The target is a fungal catechol O-methyltransferase, possibly just one domain of it: MDQQKKRHHGGEGSILERSKEQQQQLREHILSQPAGKYVGKPWDLIQDIEAFATEKRLPMIFKSAKIQTSKGVLAALDPKPKTVVEFGTFVGTSAIAWAAMLQEFNGADAQDIKVFTFEFDESVAAVARDIIKTAGLDKIIEVHVGPGSESLKKLHAEGRVQQGQLDVVFIDHWEKHYLPDLKLCEELKLFHAGSVALADNTDMPGAPDYLAYVKKGGDGPVKYESESLVSQNERGPSIVEASKIVAV

The starting binder is a nanobody, numbered sequentially along its chain: QVQLQESGGGLVQAGGSLRLSCAASGNIYSIYAMGWYRQAPGKEREFVASITDDGRTNYADSVKGRFTISRDNAKNTVYLQMNSLKPEDTAVYYCAVKAYLGPDGRYSDMYWGQGTQVTVSS

Predicted starting complex, target first:
Amino acid sequence: MDQQKKRHHGGEGSILERSKEQQQQLREHILSQPAGKYVGKPWDLIQDIEAFATEKRLPMIFKSAKIQTSKGVLAALDPKPKTVVEFGTFVGTSAIAWAAMLQEFNGADAQDIKVFTFEFDESVAAVARDIIKTAGLDKIIEVHVGPGSESLKKLHAEGRVQQGQLDVVFIDHWEKHYLPDLKLCEELKLFHAGSVALADNTDMPGAPDYLAYVKKGGDGPVKYESESLVSQNERGPSIVEASKIVAV
Amino acid sequence: QVQLQESGGGLVQAGGSLRLSCAASGNIYSIYAMGWYRQAPGKEREFVASITDDGRTNYADSVKGRFTISRDNAKNTVYLQMNSLKPEDTAVYYCAVKAYLGPDGRYSDMYWGQGTQVTVSS
Repeated sequence: MDQQKKRHHGGEGSILERSKEQQQQLREHILSQPAGKYVGKPWDLIQDIEAFATEKRLPMIFKSAKIQTSKGVLAALDPKPKTVVEFGTFVGTSAIAWAAMLQEFNGADAQDIKVFTFEFDESVAAVARDIIKTAGLDKIIEVHVGPGSESLKKLHAEGRVQQGQLDVVFIDHWEKHYLPDLKLCEELKLFHAGSVALADNTDMPGAPDYLAYVKKGGDGPVKYESESLVSQNERGPSIVEASKIVAV
Repeated sequence: QVQLQESGGGLVQAGGSLRLSCAASGNIYSIYAMGWYRQAPGKEREFVASITDDGRTNYADSVKGRFTISRDNAKNTVYLQMNSLKPEDTAVYYCAVKAYLGPDGRYSDMYWGQGTQVTVSS
């Protein structure tokens, strides 16, 4: 209802236009750097993206405080994670972080590590792909365009994310889809005991249905133990909800 | 460029009530989420309550049952009704907004108001 009404308010697009321009400026900035600068140096790339976003006020960049907190969660997994699914690519910062972590945990030359990241907007996905390629991570990170639920179903149907294979899901798209997309992972039986779900921005805009679900431990065979990971940055408090899958 | 104007703060006795308002204006597509954070002296800013454009609400445990968040979408205004106030509710209260960037559901970083002081005396 509200989405159709908002879509028809065309004159209210100046924040979107500025954001789109800044995404292209970020792309141009990163691509203008010396060839090979970021190859084998994904953390330098992440740092440069964050610096650009801070200076230019580019929204929706997954910031270093959340990255470090999330890294702590992933580093505690045993065995180490190899397959990450991400809902919400944007310009690729978090996907690059996941790939860098997977390389650290499994070896830079690991052949079986993968990040599948889903971006609804084709033009944003194109920016993310270009940035990812500058770090040489385009064989590890796959950007799929369209609704994340449809991309996930397709990957599963193709045998690319099999039952029990999903070590980490990162949920950072539109909050009303958080719970349905978590439940899709359950329906497709992608989790194993030891998997983790990470959800961004659960305070605001807020995902109250998602929070209620994971905090009560789920309502089916997949069981969760959850913790709110709070950090502070220059723009205020930042919260990631971490949920360990303890049974399937 | 989103501008936020808070009002309604002040001094109140414990057990009393206050209602905060915050109007959002500026060059925005539309407002997805509106909310309130607070910062007591010597403490970090903390979440109080939020509400989405379709009316879904989220509250910090410390305020559940005492505070009610609501919004008027036509006016881009959020309200925080604060009842049964306690001295530990004393803080600067900040309005916060996340605006849609477009029809695809993506949204801005947080926009912050300048804050309004709430002081609860015993």

The site centres on the target's loop from Asn201 to Pro205, with Glu175, Pro59, Met60 and the N-terminal region nearby. The binder reaches these mostly through its CDR loops, while its framework also meets the target's Gln232, Arg235 and Pro237. All structures and outcomes here are computed at that interface, and none is measured.

The first design puts glycine in place of Ala33 and glutamate in place of both Gly35 and Gly105. Ala33, in CDR1, rests on the target's Met204 and Pro205, Gly35 grazes Met204, and Gly105, in CDR3, has no lasting contact. With these replacements, predicted binding falls sharply. The complex has no reliable placement, so the cause is unclear, and the starting sequence remains the working design.

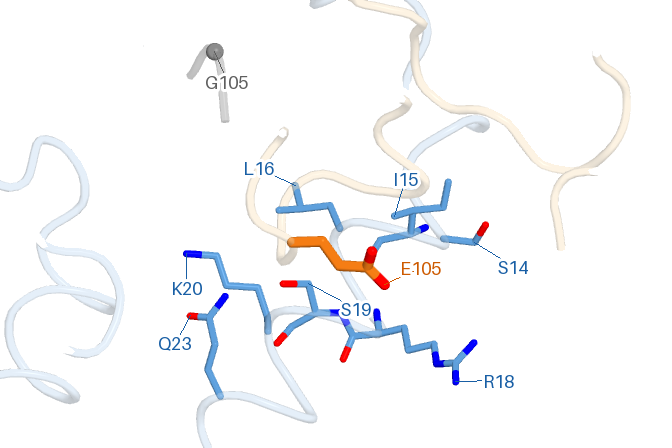
Glutamate in place of Gly105, overlaid on the earlier pose near the target's Leu16, Ser19 and Lys20, with the old residue gray, the new orange and the target blue. Each close-up shows one of several predicted models, with close polar atoms joined by dashes; the description keeps to bonds found in a majority of the models.

Next come glycine in place of Ser50, glutamate in place of Asp54 and arginine in place of Tyr107. In CDR2, Ser50 hydrogen-bonds to the backbone of the target's Asp203, and Asp54 has no regular partner. Tyr107, in CDR3, bonds to the target's Glu175 and Asn201 and leans on Pro205. Swapped in together, they severely impair modelled binding and are dropped. The pose is again uncertain, though losing the serine and tyrosine bonds could plausibly contribute.

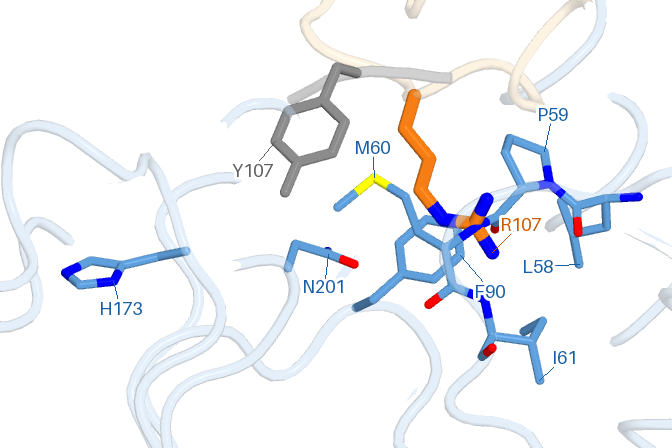
Arginine in place of Tyr107, overlaid on the earlier pose near the target's Met60, His173 and Asn201.

Glutamate in place of Asp54 is now paired with arginine in place of Lys98, a CDR3 residue that lies against the target's Met204 and Pro205 and bonds to the Met204 backbone. The complex is predicted to form more readily, and this becomes the working design. Arg98 keeps the backbone bond, while Glu54 makes a salt bridge to the target's Lys176, perhaps thanks to its extra reach. Either replacement could be responsible.

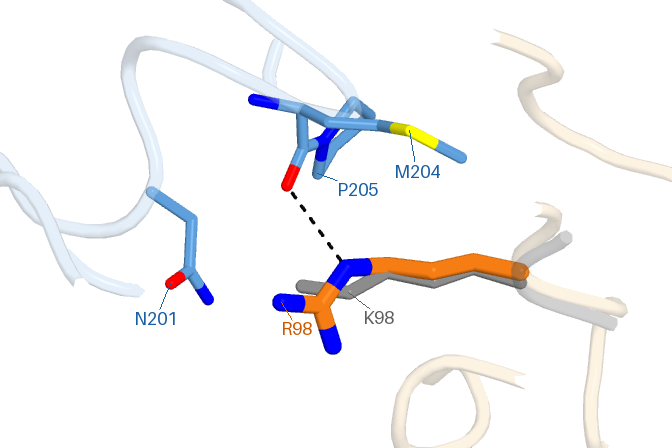
Arginine in place of Lys98, with the target's Asn201, Met204 and Pro205.

The following design has proline in place of Tyr100, whose ring sits against the target's Trp174. The computed result is a gain, and the proline stays. It makes no lasting contact itself, and Glu54 loses its salt bridge, but the binder's Ser50 gains a bond to the target's Pro205 backbone and its Asp61 pairs with the target's Lys215. Proline restricts the backbone, so it may hold CDR3 in a useful shape.

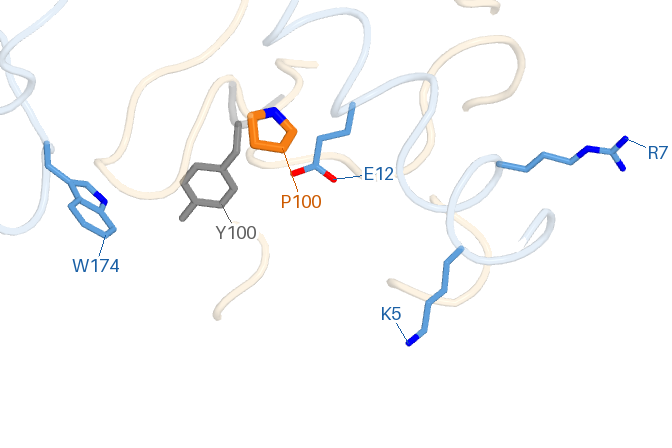
Proline in place of Tyr100, with the target's Arg7, Glu12 and Trp174.

Then come asparagine in place of Tyr29, serine in place of Thr52 and glycine in place of Asp104. Tyr29 skims the target's His9 and Glu12, Thr52 skims Glu175 and Pro205, and Asp104 lies on the target's Phe120, close to the like charge of Glu119. Once these are adopted, the binder is expected to bind more tightly, and all three carry forward. The new residues make faint contact at most. Relief of charge repulsion at 104 is a reasonable guess, but it is not tested alone.

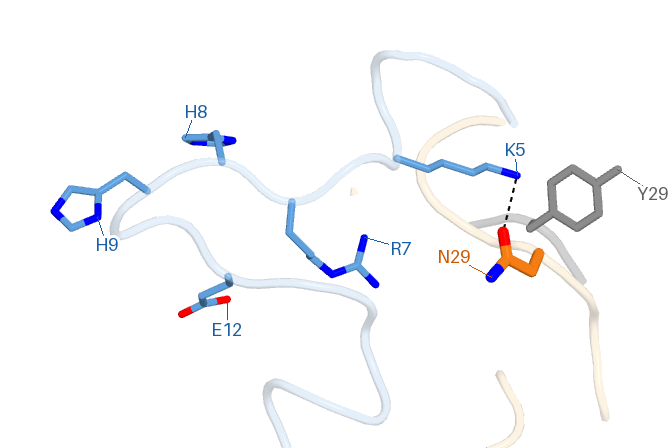
Asparagine in place of Tyr29, with the target's Lys5, His9 and Glu12.

Another design puts arginine in place of Gly105, which brushes the target's Trp174 and Glu175, and serine in place of Met110, which presses on the target's Met204. This binder is predicted to grip less well and is set aside. Arg105 settles against Trp174, but Ser110 hardly reaches Met204. A small polar side chain seems a poor substitute for that nonpolar contact, although the arginine could also be at fault.

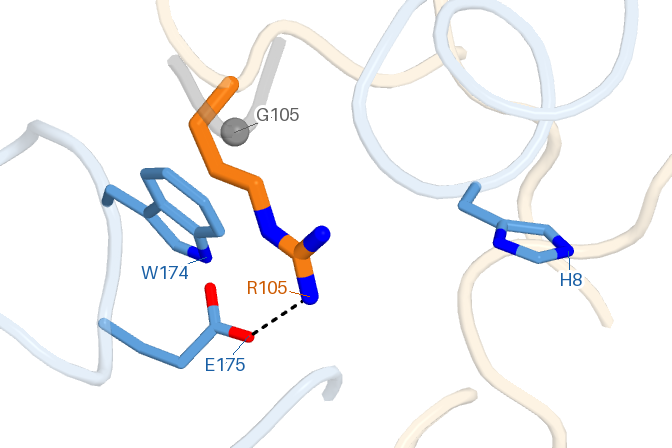
Arginine in place of Gly105, with the target's His8, Trp174 and Glu175.

If arginine in place of Gly105 is applied alone, at that same lightly touching position, predicted binding goes down, so the glycine stays. The arginine again lies on the target's Trp174, while the binder's Asp109 loses contact with the target's Arg235. In this setting, the added contact apparently does not repay the disturbance to the loop.

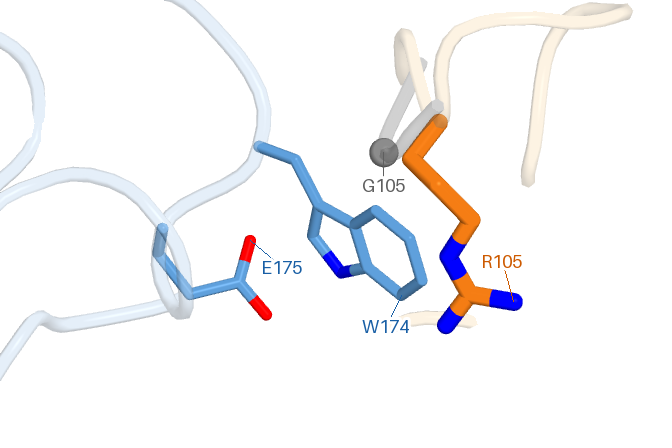
Arginine in place of Gly105 on its own, with the target's Trp174 and Glu175.

Next is leucine in place of Ala96, which touches the target's Met204 from the base of CDR3. The replacement greatly impairs modelled binding and is discarded. Leucine still meets Met204, but the binder's Ser50 no longer does, and its Arg45 loses a backbone hydrogen bond with the target's Gln232. The larger side chain probably props apart surfaces that already fit closely.

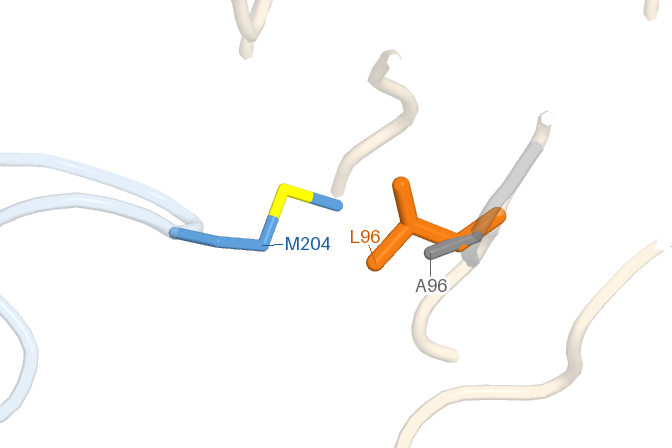
Leucine in place of Ala96, with the target's Met204.

Glycine then goes in place of Ser108, which only grazes the target's Pro59. The complex is predicted to form far less readily, so serine is retained. Glycine grazes Pro59 too, but its neighbours rearrange: the binder's Arg106 trades the target's Glu119 for Asp172, and Tyr107 trades the target's Asn201 for Glu175. These exchanges do not explain so large a loss, though a floppier CDR3 might.

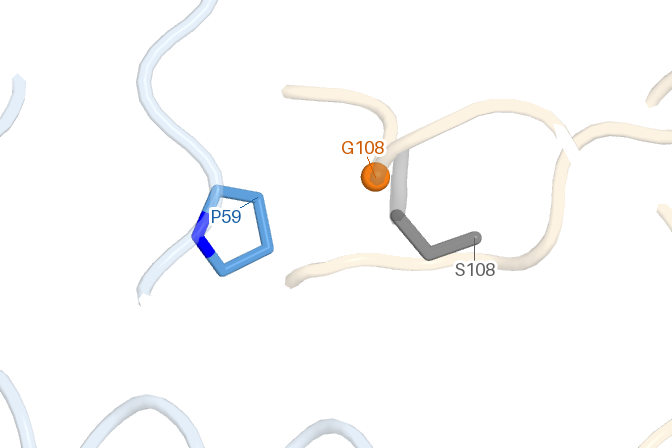
Glycine in place of Ser108, with the target's Pro59.

The next design combines serine in place of Ile28, phenylalanine in place of Asn29 and arginine in place of Gly105. Ile28 has no regular partner, Asn29 brushes the target's Lys5, and Gly105 brushes Trp174 and Glu175. The calculation shows a gain in binding, making this the working design.

The pose shifts. Ser28 nestles against the target's Ile15 and bonds to its backbone, Phe29 finds no lasting contact, and Arg105 lies on Trp174. The binder's Arg98 gains a bond to the target's Asn201, while its Tyr32 lets go of Trp174 and Glu175. Since Arg105 was unfavorable alone, the CDR1 replacements probably either outweigh its cost or create a pose that suits it.

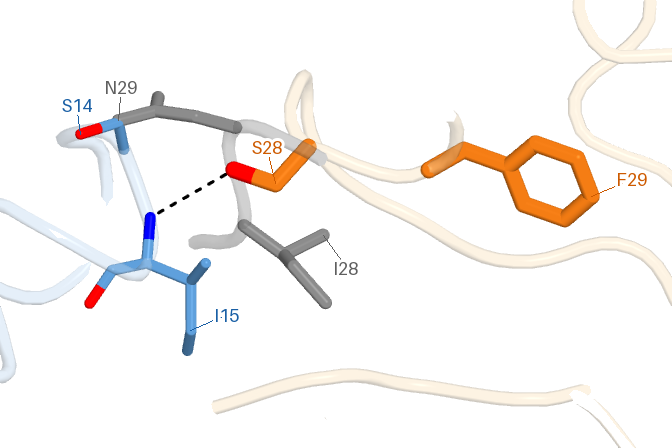
Serine in place of Ile28 and phenylalanine in place of Asn29, with the target's Ser14 and Ile15 and the old binder overlaid on the new pose.

Now glutamate goes in place of Arg98, which touches and hydrogen-bonds to the target's Asn201 and Met204 but sits near the positive Lys66. This variant is expected to bind far more loosely and is dropped. No dependable pose emerges. Although a negative charge might seem to suit Lys66, glutamate cannot donate hydrogen bonds as lysine and arginine do, and that role likely matters more.

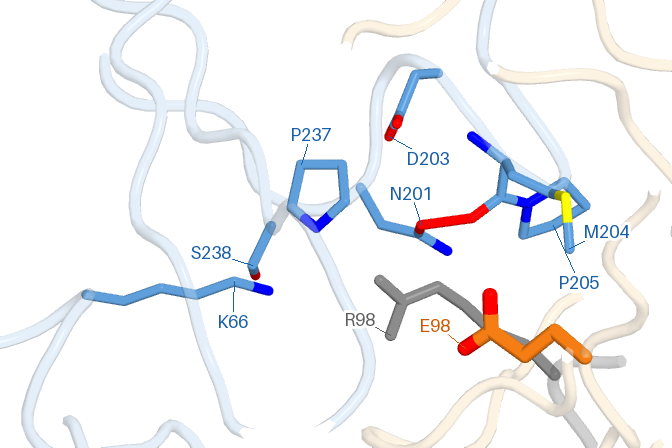
Glutamate in place of Arg98, with the target's Lys66, Asn201 and Met204.

Lysine is then tried in place of Gly104, which lightly touches the target's Glu119, Phe120, His173 and Trp174. The modelled grip is worse, and glycine stays. Lysine lies on Trp174 without forming a salt bridge to Glu119. The binder's Leu101 loses backbone bonds with the target's Ser19 and Gln23, and its Ser28 loosens from Ile15, suggesting that a side chain here displaces the loops.

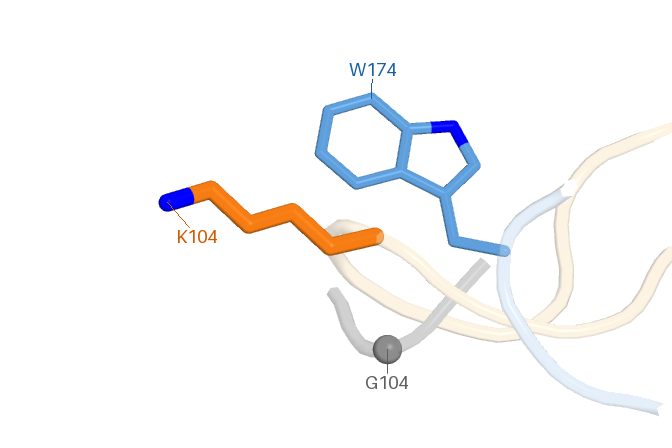
Lysine in place of Gly104, with the target's Trp174 and the old binder overlaid on the new pose.

A further design has arginine in place of Asn58, phenylalanine in place of Tyr107 and glutamate in place of Tyr111. Asn58 bonds to the target's backbone at Thr202 and Asp203, Tyr107 bonds to Glu175 and rests on Pro205, and Tyr111 covers Pro59. If all three are applied, predicted binding drops, so none is kept. Arg58 reaches the target's Leu211 but gives up the Asp203 bond, Phe107 lacks the hydroxyl for Glu175, and Glu111 leaves Pro59. Any of these losses could matter.

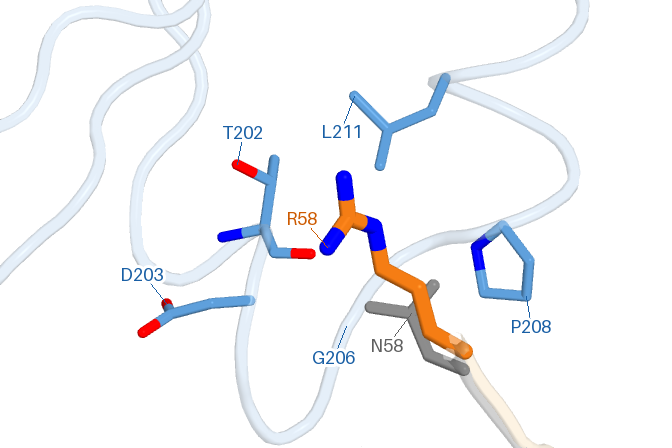
Arginine in place of Asn58, with the target's Thr202, Asp203 and Leu211.

Next are threonine in place of Ala33, which rests on the target's Pro205, and isoleucine in place of Asp109, which bonds backbone to backbone with the target's Pro59 and forms a salt bridge with Arg235. The pair badly impairs computed binding and is not kept. The pose moves, and Thr33 gains a bond to the Pro205 backbone as the binder's Ser50 loses its own. Ile109 still touches Pro59 but makes neither of the aspartate's polar links, a plausible part of the cost.

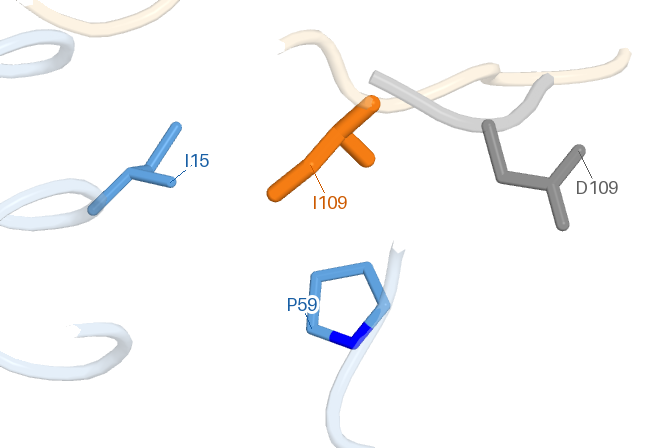
Isoleucine in place of Asp109, with the target's Ile15 and Pro59 and the old binder overlaid on the new pose.

Then come lysine in place of Ser28, aspartate in place of Thr57 and alanine in place of Gly104. Ser28 holds the target's Ile15, Thr57 skims Pro208, and Gly104 skims the patch around Trp174. The complex is predicted to form less readily, and the working design stands. Lys28 abandons Ile15 and merely brushes the target's Gly11, while Asp57 and Ala104 touch as lightly as their predecessors. The binder's Leu101 again loses its bond with the target's Gln23, so both 28 and 104 are suspects.

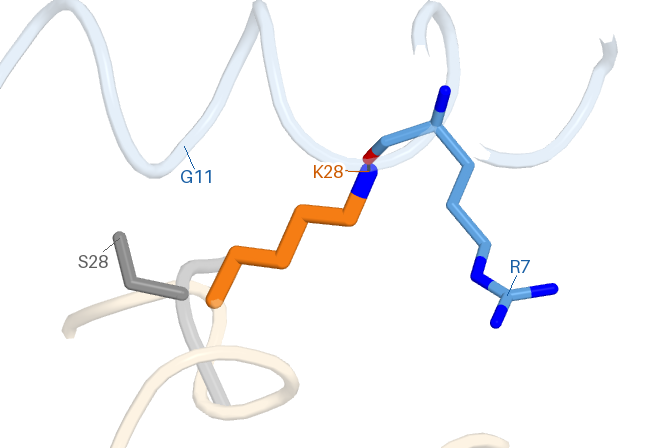
Lysine in place of Ser28, with the target's Arg7 and Gly11 and the old binder overlaid on the new pose.

Valine in place of Ala33 is combined with tyrosine in place of Ser52 and asparagine in place of Tyr107. Ala33 and Tyr107 both rest on the target's Pro205, and Tyr107 bonds to Glu175, which Ser52 just touches. The predicted consequence is a large loss, and the design is dropped. With no trustworthy pose, crowding at 33 or 52 and the missing ring at 107 remain only possibilities.

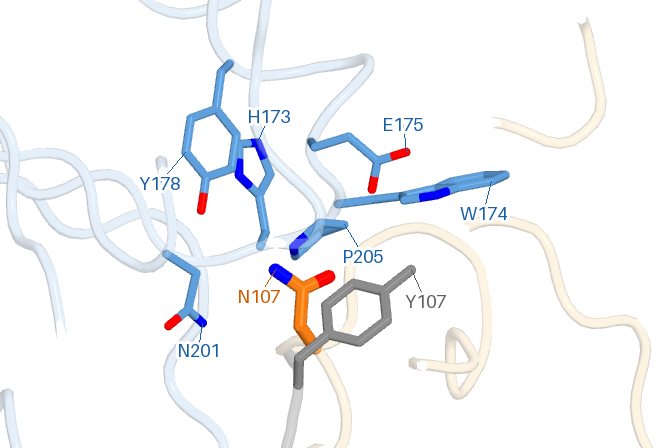
Asparagine in place of Tyr107, with the target's Glu175, Asn201 and Pro205.

The best design overall carries Ser28, Phe29, Ser52, Glu54, Arg98, Pro100, Gly104 and Arg105. It has a confidently modelled interface and is predicted to bind far better than the start: QVQLQESGGGLVQAGGSLRLSCAASGNSFSIYAMGWYRQAPGKEREFVASISDEGRTNYADSVKGRFTISRDNAKNTVYLQMNSLKPEDTAVYYCAVRAPLGPGRRYSDMYWGQGTQVTVSS

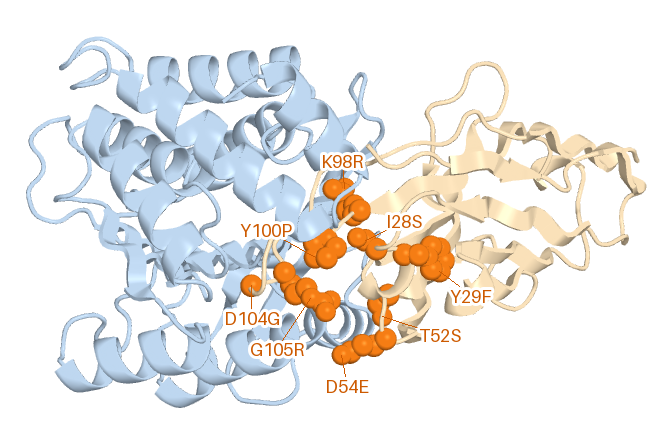
The final complex, with the target pale blue, the binder pale orange and side chains that differ from the start as orange spheres.

The predictions favor a binder that fits closely around the target's Asn201 to Pro205 loop. That means a long, positive hydrogen-bond donor at 98, a small side chain at 96, and polar Tyr37, Ser50 and Asn58 bonding to the loop. Ala33, Tyr107 and Met110 supply nonpolar cover, although their replacements were only tested in combinations.

Around this core, the modelled interface rests on the binder's Ser28 at the target's Ile15, Glu54 at Lys176, Leu101 at Ser19 and Met60, Arg106 at Asp172, and Asp109 and Trp112 at Arg235. CDR3 shape appears to matter too, with proline favored at 100, glycine at 104 and serine at 108 despite little direct contact. The predictions argue against bulk at 96, negative charge at 98, lysine at 104, glycine at 108, and arginine at 105 without the accompanying CDR1 replacements.